A binder at this site has to cover a patch of aromatic and aliphatic side chains while accommodating the charged and polar groups around it. The patch lies on a mostly helical face of the target, a putative Smr domain-containing protein from Termititenax. Every structure and outcome here is computed, and none is measured.

Target sequence: MLKIKRFDLHPYRPTVDEALVLVEQALLSAKRRGCKAVKIIHGCGKIRAELPEFLRGRYKFCAGDKFELFAEEGRAILTACPELAKDRDFNKYNAGITVVAL

Starting design, a 79-residue helical minibinder: MTLQELRKSLLKLFLSLSKIAKSRDEKERRDFARAYRQFRRALRIFYKGAEKGGIFAEAEQLREIFDDFYDNIREELQL

Predicted structure:
């Protein structure tokens, strides 16, 4: 079954280090389960600032404020997972999320 | 122990398990199975409390991640 998994970090109030470990394992878990993408909800603080470097070279990803057709990152993530065009955060410029293609 | 305190304890155990799982030291890897059983017990208590406290979805989210983590490592350790 194709699906876009939502992973919200806020309930855990993680440190940045905790958040990156949780994200790593959430992505591996979603990939094992056959998900096509993960929408990570992290807020607009230090986790947002650190997450791109952690993801770079490992996964194709798109910051929530680039999740649109007029940004190269948005076009690339939609090419990888077209189902994301129906996501409620598409074109919403939600800087508190990051979309990761699996 | 409050539900929030139990959550923090679970995250600390998870971080420790993640470090042990990445270790190439076989002694540390043998300690993993014991530590994971303790973690599974704590998670079960958290899940039970979360049902009562209304944070069931958060507990289930972590449970799936941790179960998949264990299955991956068990295959690697050939347990």

Substitutions are always in the binder. Each candidate is built on and compared with the current lead, initially the starting design.

The first candidate is p.Phe14Pro/p.Leu15Phe/p.Glu64Asn. In helix 1, Phe14 rests against target Val21, Leu22 and Gln25, and Leu15 against target Val21; in helix 3, Glu64 pairs with target Lys5 and touches target Arg33. The variant is predicted to bind less tightly than the current lead. No reliable pose emerges. Proline may disrupt the helix, though its effect is not isolated.

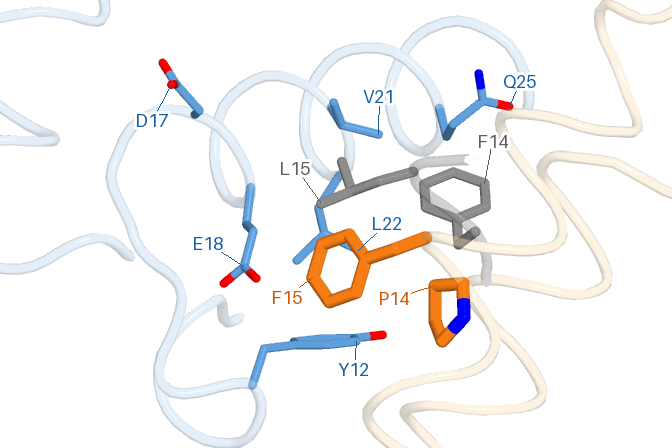
The p.Phe14Pro/p.Leu15Phe sites, with old side chains gray, new ones orange, and target residues including Val21, Leu22 and Gln25 blue. Dashes in these pictures mark polar contacts in a single prediction; some don't hold up in repeat predictions, and the text doesn't count them.

Candidate p.Glu58Lys/p.Asp68Gln/p.Asn72Glu alters helix 3, where Glu58 contacts target Pro11 and Tyr12, Asp68 engages target Ser29 and Arg33, and Asn72 hydrogen-bonds to target Arg32. The takeaway is that predicted binding deteriorates. The pose is uncertain, but removing the acid paired with target Arg33 could contribute.

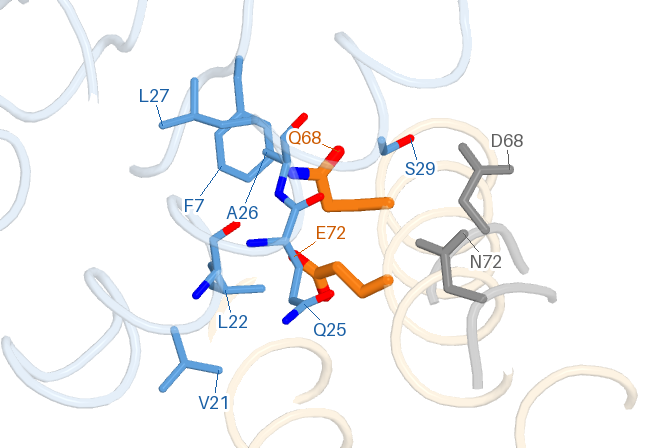
The p.Asp68Gln/p.Asn72Glu sites laid onto the earlier design's pose, with target residues including Gln25 and Ser29.

In p.Leu62Met/p.Ile65Phe, also in helix 3, the original leucine touches target Tyr12, and the isoleucine target Phe7, Gln25 and Ala26. The result is a large gain in predicted affinity, and this becomes the current lead. Both positions keep their partners, while Met62 adds target Pro11 and Phe65 adds target Tyr12 and Leu22. Binder Phe66 now meets that tyrosine too. Fuller hydrophobic packing probably outweighs the hydrogen bonds lost from binder Glu58 and Gln61, though neither substitution can be credited alone.

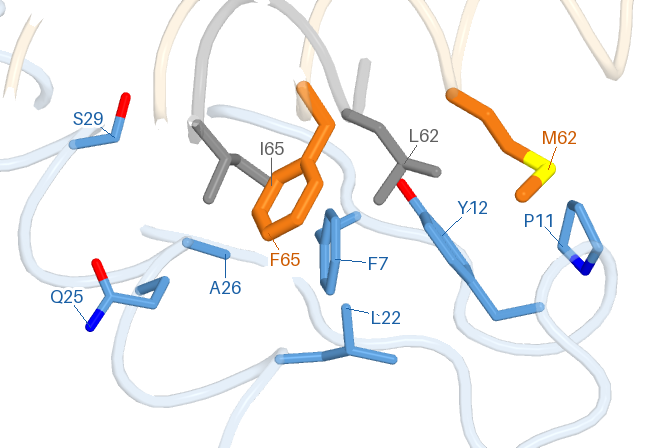
The p.Leu62Met/p.Ile65Phe sites with target residues including Phe7, Pro11, Tyr12 and Leu22.

Candidate p.Ser18Phe/p.Gly53Glu replaces a helix 1 serine that grazes target Val21 and Gln25, and a helix 2 glycine without lasting contact. All told, it is predicted to bind no differently and is set aside. Phe18 lies against target Val21, Glu24 and Gln25, while Glu53 finds no partner, so added contact need not bring a gain.

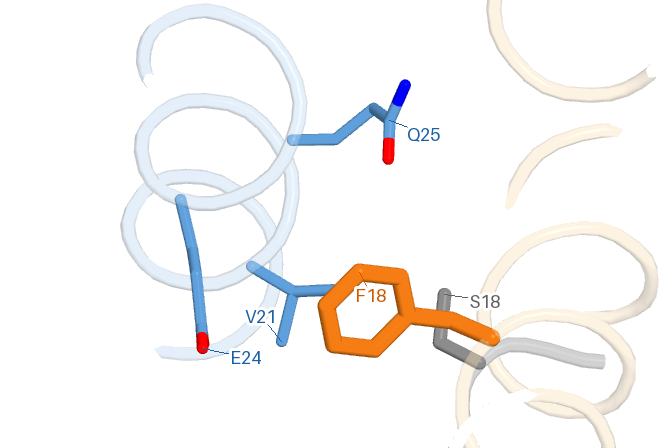
The p.Ser18Phe site with target Val21, Glu24 and Gln25.

Next comes p.Met62Trp/p.Phe66Met/p.Asp68Glu. Met62 touches target Pro11 and Tyr12, Phe66 shares that tyrosine, and Asp68 engages target Ser29 and Arg33. The modelled complex is far less tight than the current lead's. Trp62 loses the proline, and Met66 and binder Leu11 lose the tyrosine, although Glu68 adds a salt bridge to target Lys5. Poorer packing around target Tyr12 is a likely cause.

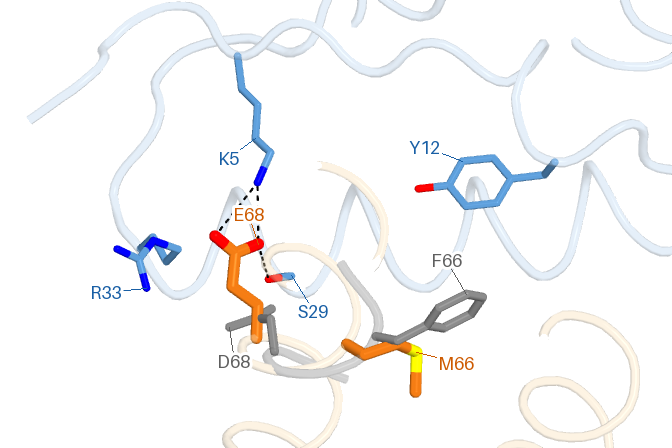
The p.Phe66Met/p.Asp68Glu sites with target Lys5, Tyr12, Ser29 and Arg33.

Candidate p.Asn72Tyr replaces an asparagine that lies against target Arg32 and hydrogen-bonds to it. Here, predicted binding holds steady, and the lead is unchanged. Tyrosine keeps the packing without the bond, suggesting that the bond is dispensable or that the ring compensates.

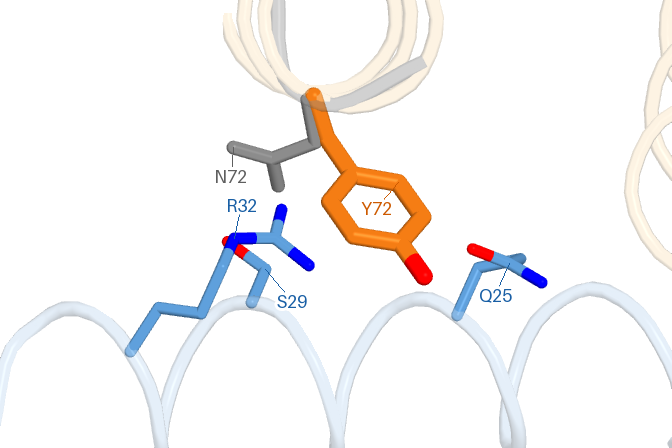
The p.Asn72Tyr site with target Gln25, Ser29 and Arg32.

In p.Leu15Val/p.Ser18Phe/p.Phe56Val, Leu15 starts against target Glu18 and Val21, Ser18 skims the target, and Phe56 in helix 3 has no regular partner. Predicted affinity rises, and all three substitutions enter the current lead. Val15 keeps the leucine's contacts, Phe18 covers target Val21, Glu24 and Gln25, and Val56 stays unengaged. Since Phe18 brings no gain alongside Glu53, the valines may contribute, perhaps with Val15 making room for the ring.

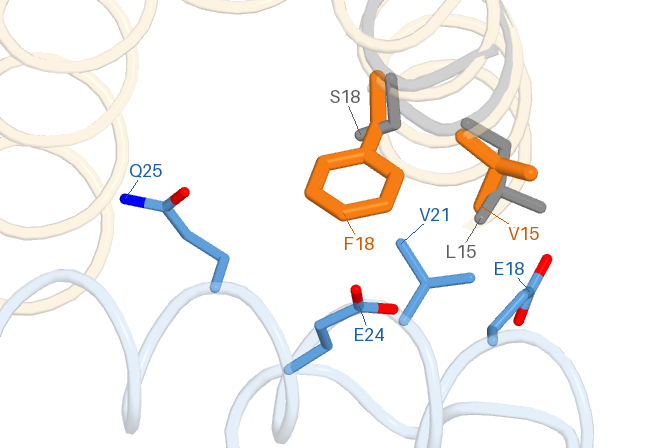
The p.Leu15Val/p.Ser18Phe sites with target Glu18, Val21, Glu24 and Gln25.

Candidate p.Ser23Thr/p.Gln61Asp/p.Asp71Glu changes a loop serine and two helix 3 residues; only Gln61 brushes the target, at Tyr12. Overall, it is predicted to bind far more weakly. Asp61 and Thr23 make no lasting contact, Glu71 grazes target Arg32, and binder Met62 loses target Pro11. Aspartate, a poor helix former, may unsettle the neighbouring packing.

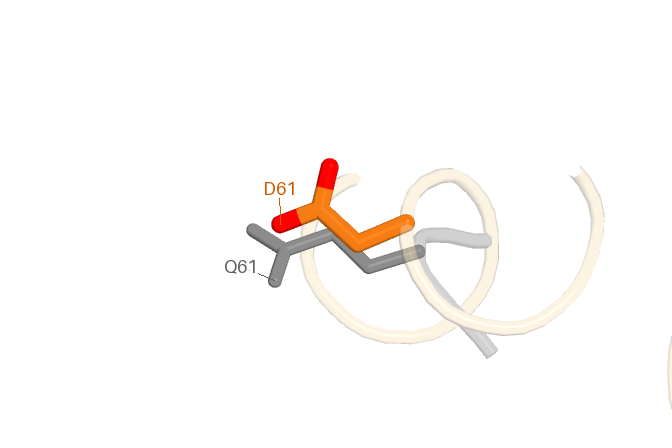
The p.Gln61Asp site, with no target residue close enough to draw.

Candidate p.Leu43Tyr changes a helix 2 residue with no persistent target contact. The complex is predicted to be far tighter, making this the current lead. Tyr43 also stays off the target, and binder Lys22 loses its salt bridge to target Glu24. The contacts do not explain the gain.

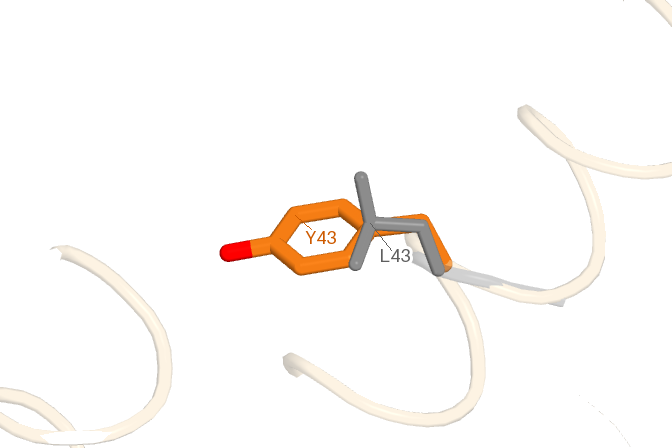
The p.Leu43Tyr site, with no target residue near enough to show.

In p.Phe66His/p.Asn72Tyr, the outgoing residues contact target Tyr12 and Arg32, respectively. The upshot is that predicted binding deteriorates sharply. The binder cannot be placed reliably. Because Tyr72 alone is neutral on an earlier lead, suspicion falls on the polar histidine at a hydrophobic contact.

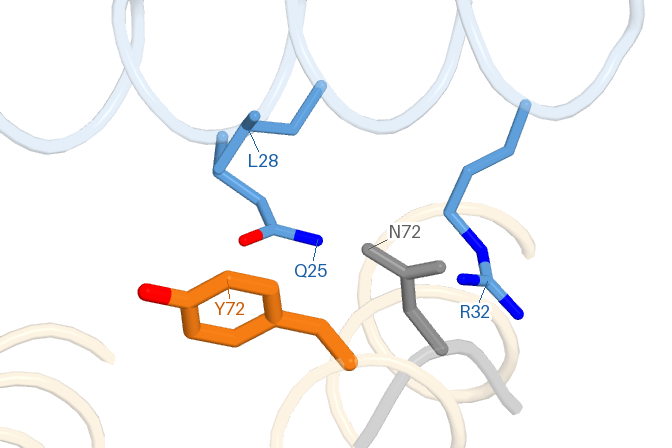
The p.Asn72Tyr site with target Gln25, Leu28 and Arg32.

Candidate p.Gln4Glu/p.Asp71Glu alters positions in helices 1 and 3 that lack stable target contacts. Predicted affinity is at parity, and neither substitution is kept. Glu71 remains free, while Glu4 forms a salt bridge with target Arg13, perhaps too exposed to water to add much.

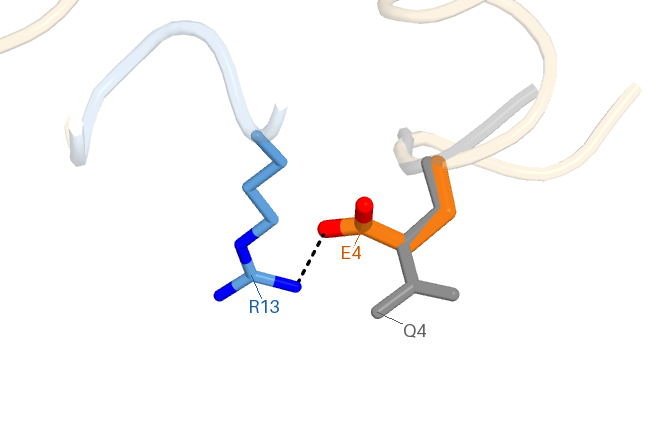
The p.Gln4Glu site with target Arg13.

In p.Asp31Glu/p.Gln61Asp, Asp31 of helix 2 has no regular partner, and Gln61 lightly touches target Pro11 and Tyr12. All told, the variant is expected to bind far more weakly. Neither new residue engages the target; binder Phe18 loses target Gln25, although binder Lys22 regains its salt bridge. A second large loss involving Asp61 implicates it without isolating it.

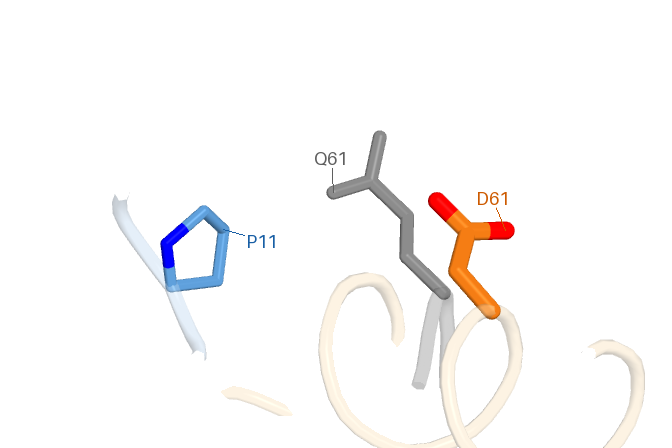
The p.Gln61Asp site with target Pro11.

Candidate p.Leu3Ile/p.Asp71Glu replaces residues in helices 1 and 3 that do not consistently reach the target. It is predicted to bind as tightly as the current lead, which stays. The new side chains are equally unengaged, which probably explains the tie.

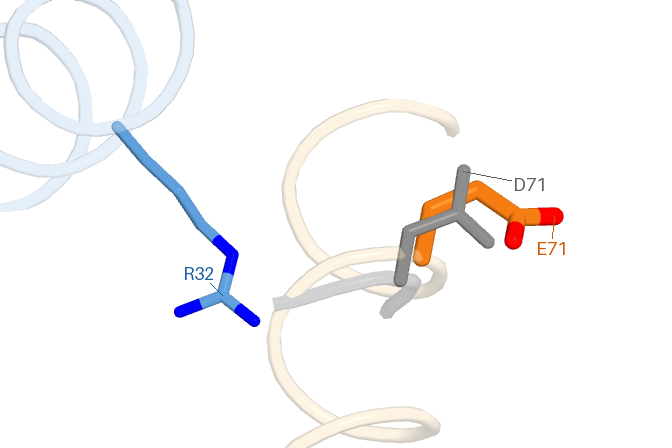
The p.Asp71Glu site with target Arg32.

Candidate p.Arg7Ser/p.Phe14Tyr alters helix 1. Arg7 hydrogen-bonds to the backbone of target Pro11 and lies along target Tyr12 and the like-charged Arg13; Phe14 covers target Val21, Leu22 and Gln25. In short, predicted binding deteriorates greatly. No dependable pose results. Serine may be too short to replace arginine, or the tyrosine hydroxyl may be costly to bury.

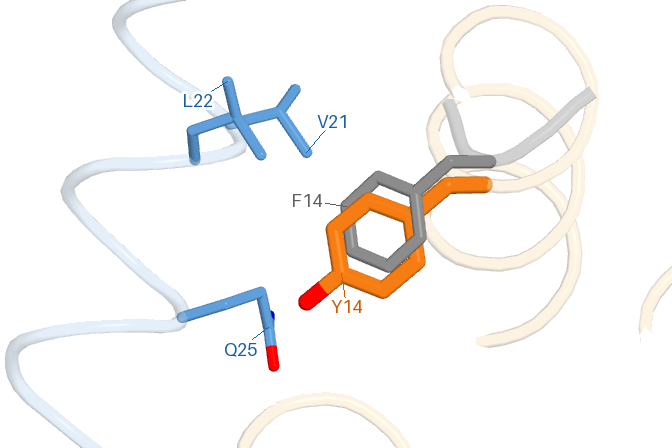
The p.Phe14Tyr site with target Val21, Leu22 and Gln25.

Candidate p.Arg7His/p.Phe18Lys replaces the same arginine and the ring over target Val21, Glu24 and Gln25. It yields a large loss of predicted affinity. The pose is again unresolved; shorter reach at position 7 and lost aromatic packing are both plausible causes.

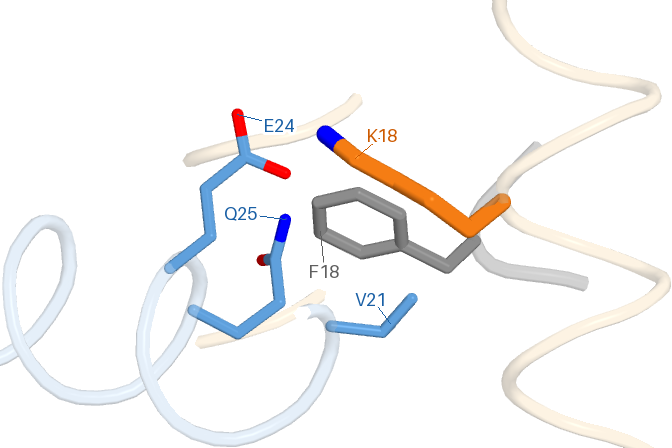
The p.Phe18Lys site with target Val21, Glu24 and Gln25.

In p.Glu58Gln/p.Asp68Glu, Glu58 starts against target Pro11, and Asp68 bonds to target Ser29 and Arg33. On balance, the variant is predicted to bind more weakly. Gln58 only grazes the proline, while Glu68 keeps both polar interactions. The looser contact, or the cost of ordering a longer acid, may be responsible.

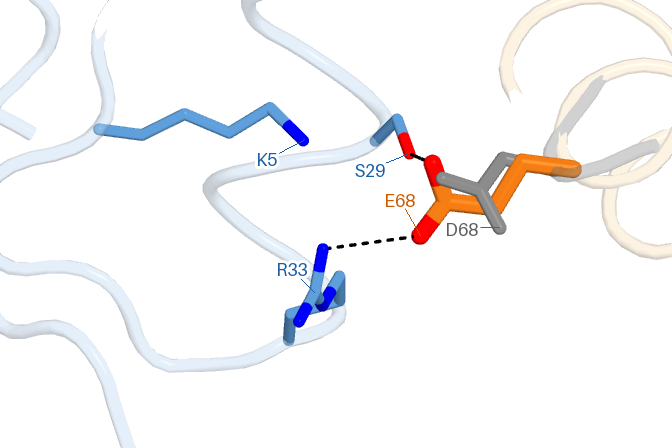
The p.Asp68Glu site with target Lys5, Ser29 and Arg33.

The best design carries p.Leu15Val/p.Ser18Phe/p.Leu43Tyr/p.Phe56Val/p.Leu62Met/p.Ile65Phe. It is predicted to bind far more strongly than the starting design, with a confidently modelled interface.

Final sequence: MTLQELRKSLLKLFVSLFKIAKSRDEKERRDFARAYRQFRRAYRIFYKGAEKGGIVAEAEQMREFFDDFYDNIREELQL

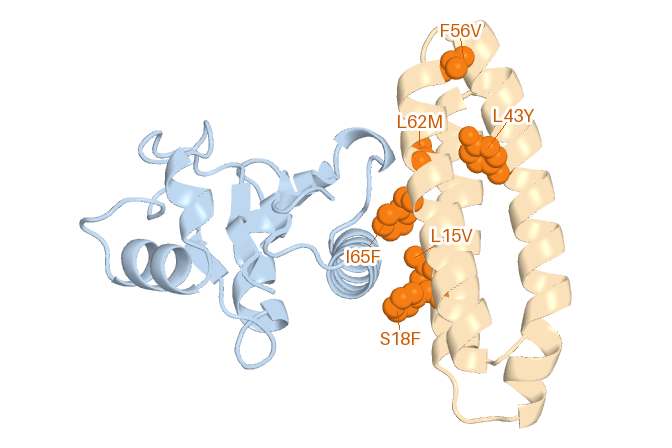
The whole final complex, with the target pale blue, the binder pale orange, and side chains that differ from the start as orange spheres.

Against this target, the predictions favor a hydrophobic centre supplied by two helices. Helix 3 offers flexible Met62 and aromatic Phe65 and Phe66 around target Tyr12, with Phe65 also reaching target Phe7 and Leu22. Helix 1 lays aliphatic Leu11 and Val15 and aromatic Phe14 and Phe18 over the region around target Val21 and Leu22. At the edges, they favor the long Arg7 donating a hydrogen bond to the backbone of target Pro11, Glu58 beside that proline, and the short acid Asp68 at target Ser29 and Arg33. Binder Asn72, which tolerates tyrosine, and the untested Glu75 meet target Arg32. Binder Tyr43 is worth keeping despite lying outside the interface.

Extra peripheral salt bridges show no clear predicted benefit. The binder changes to avoid, all judged from combined substitutions, are proline or tyrosine at 14, lysine at 18, aspartate at 61, tryptophan at 62, and replacement of Arg7, Glu58, Phe66 or Asp68.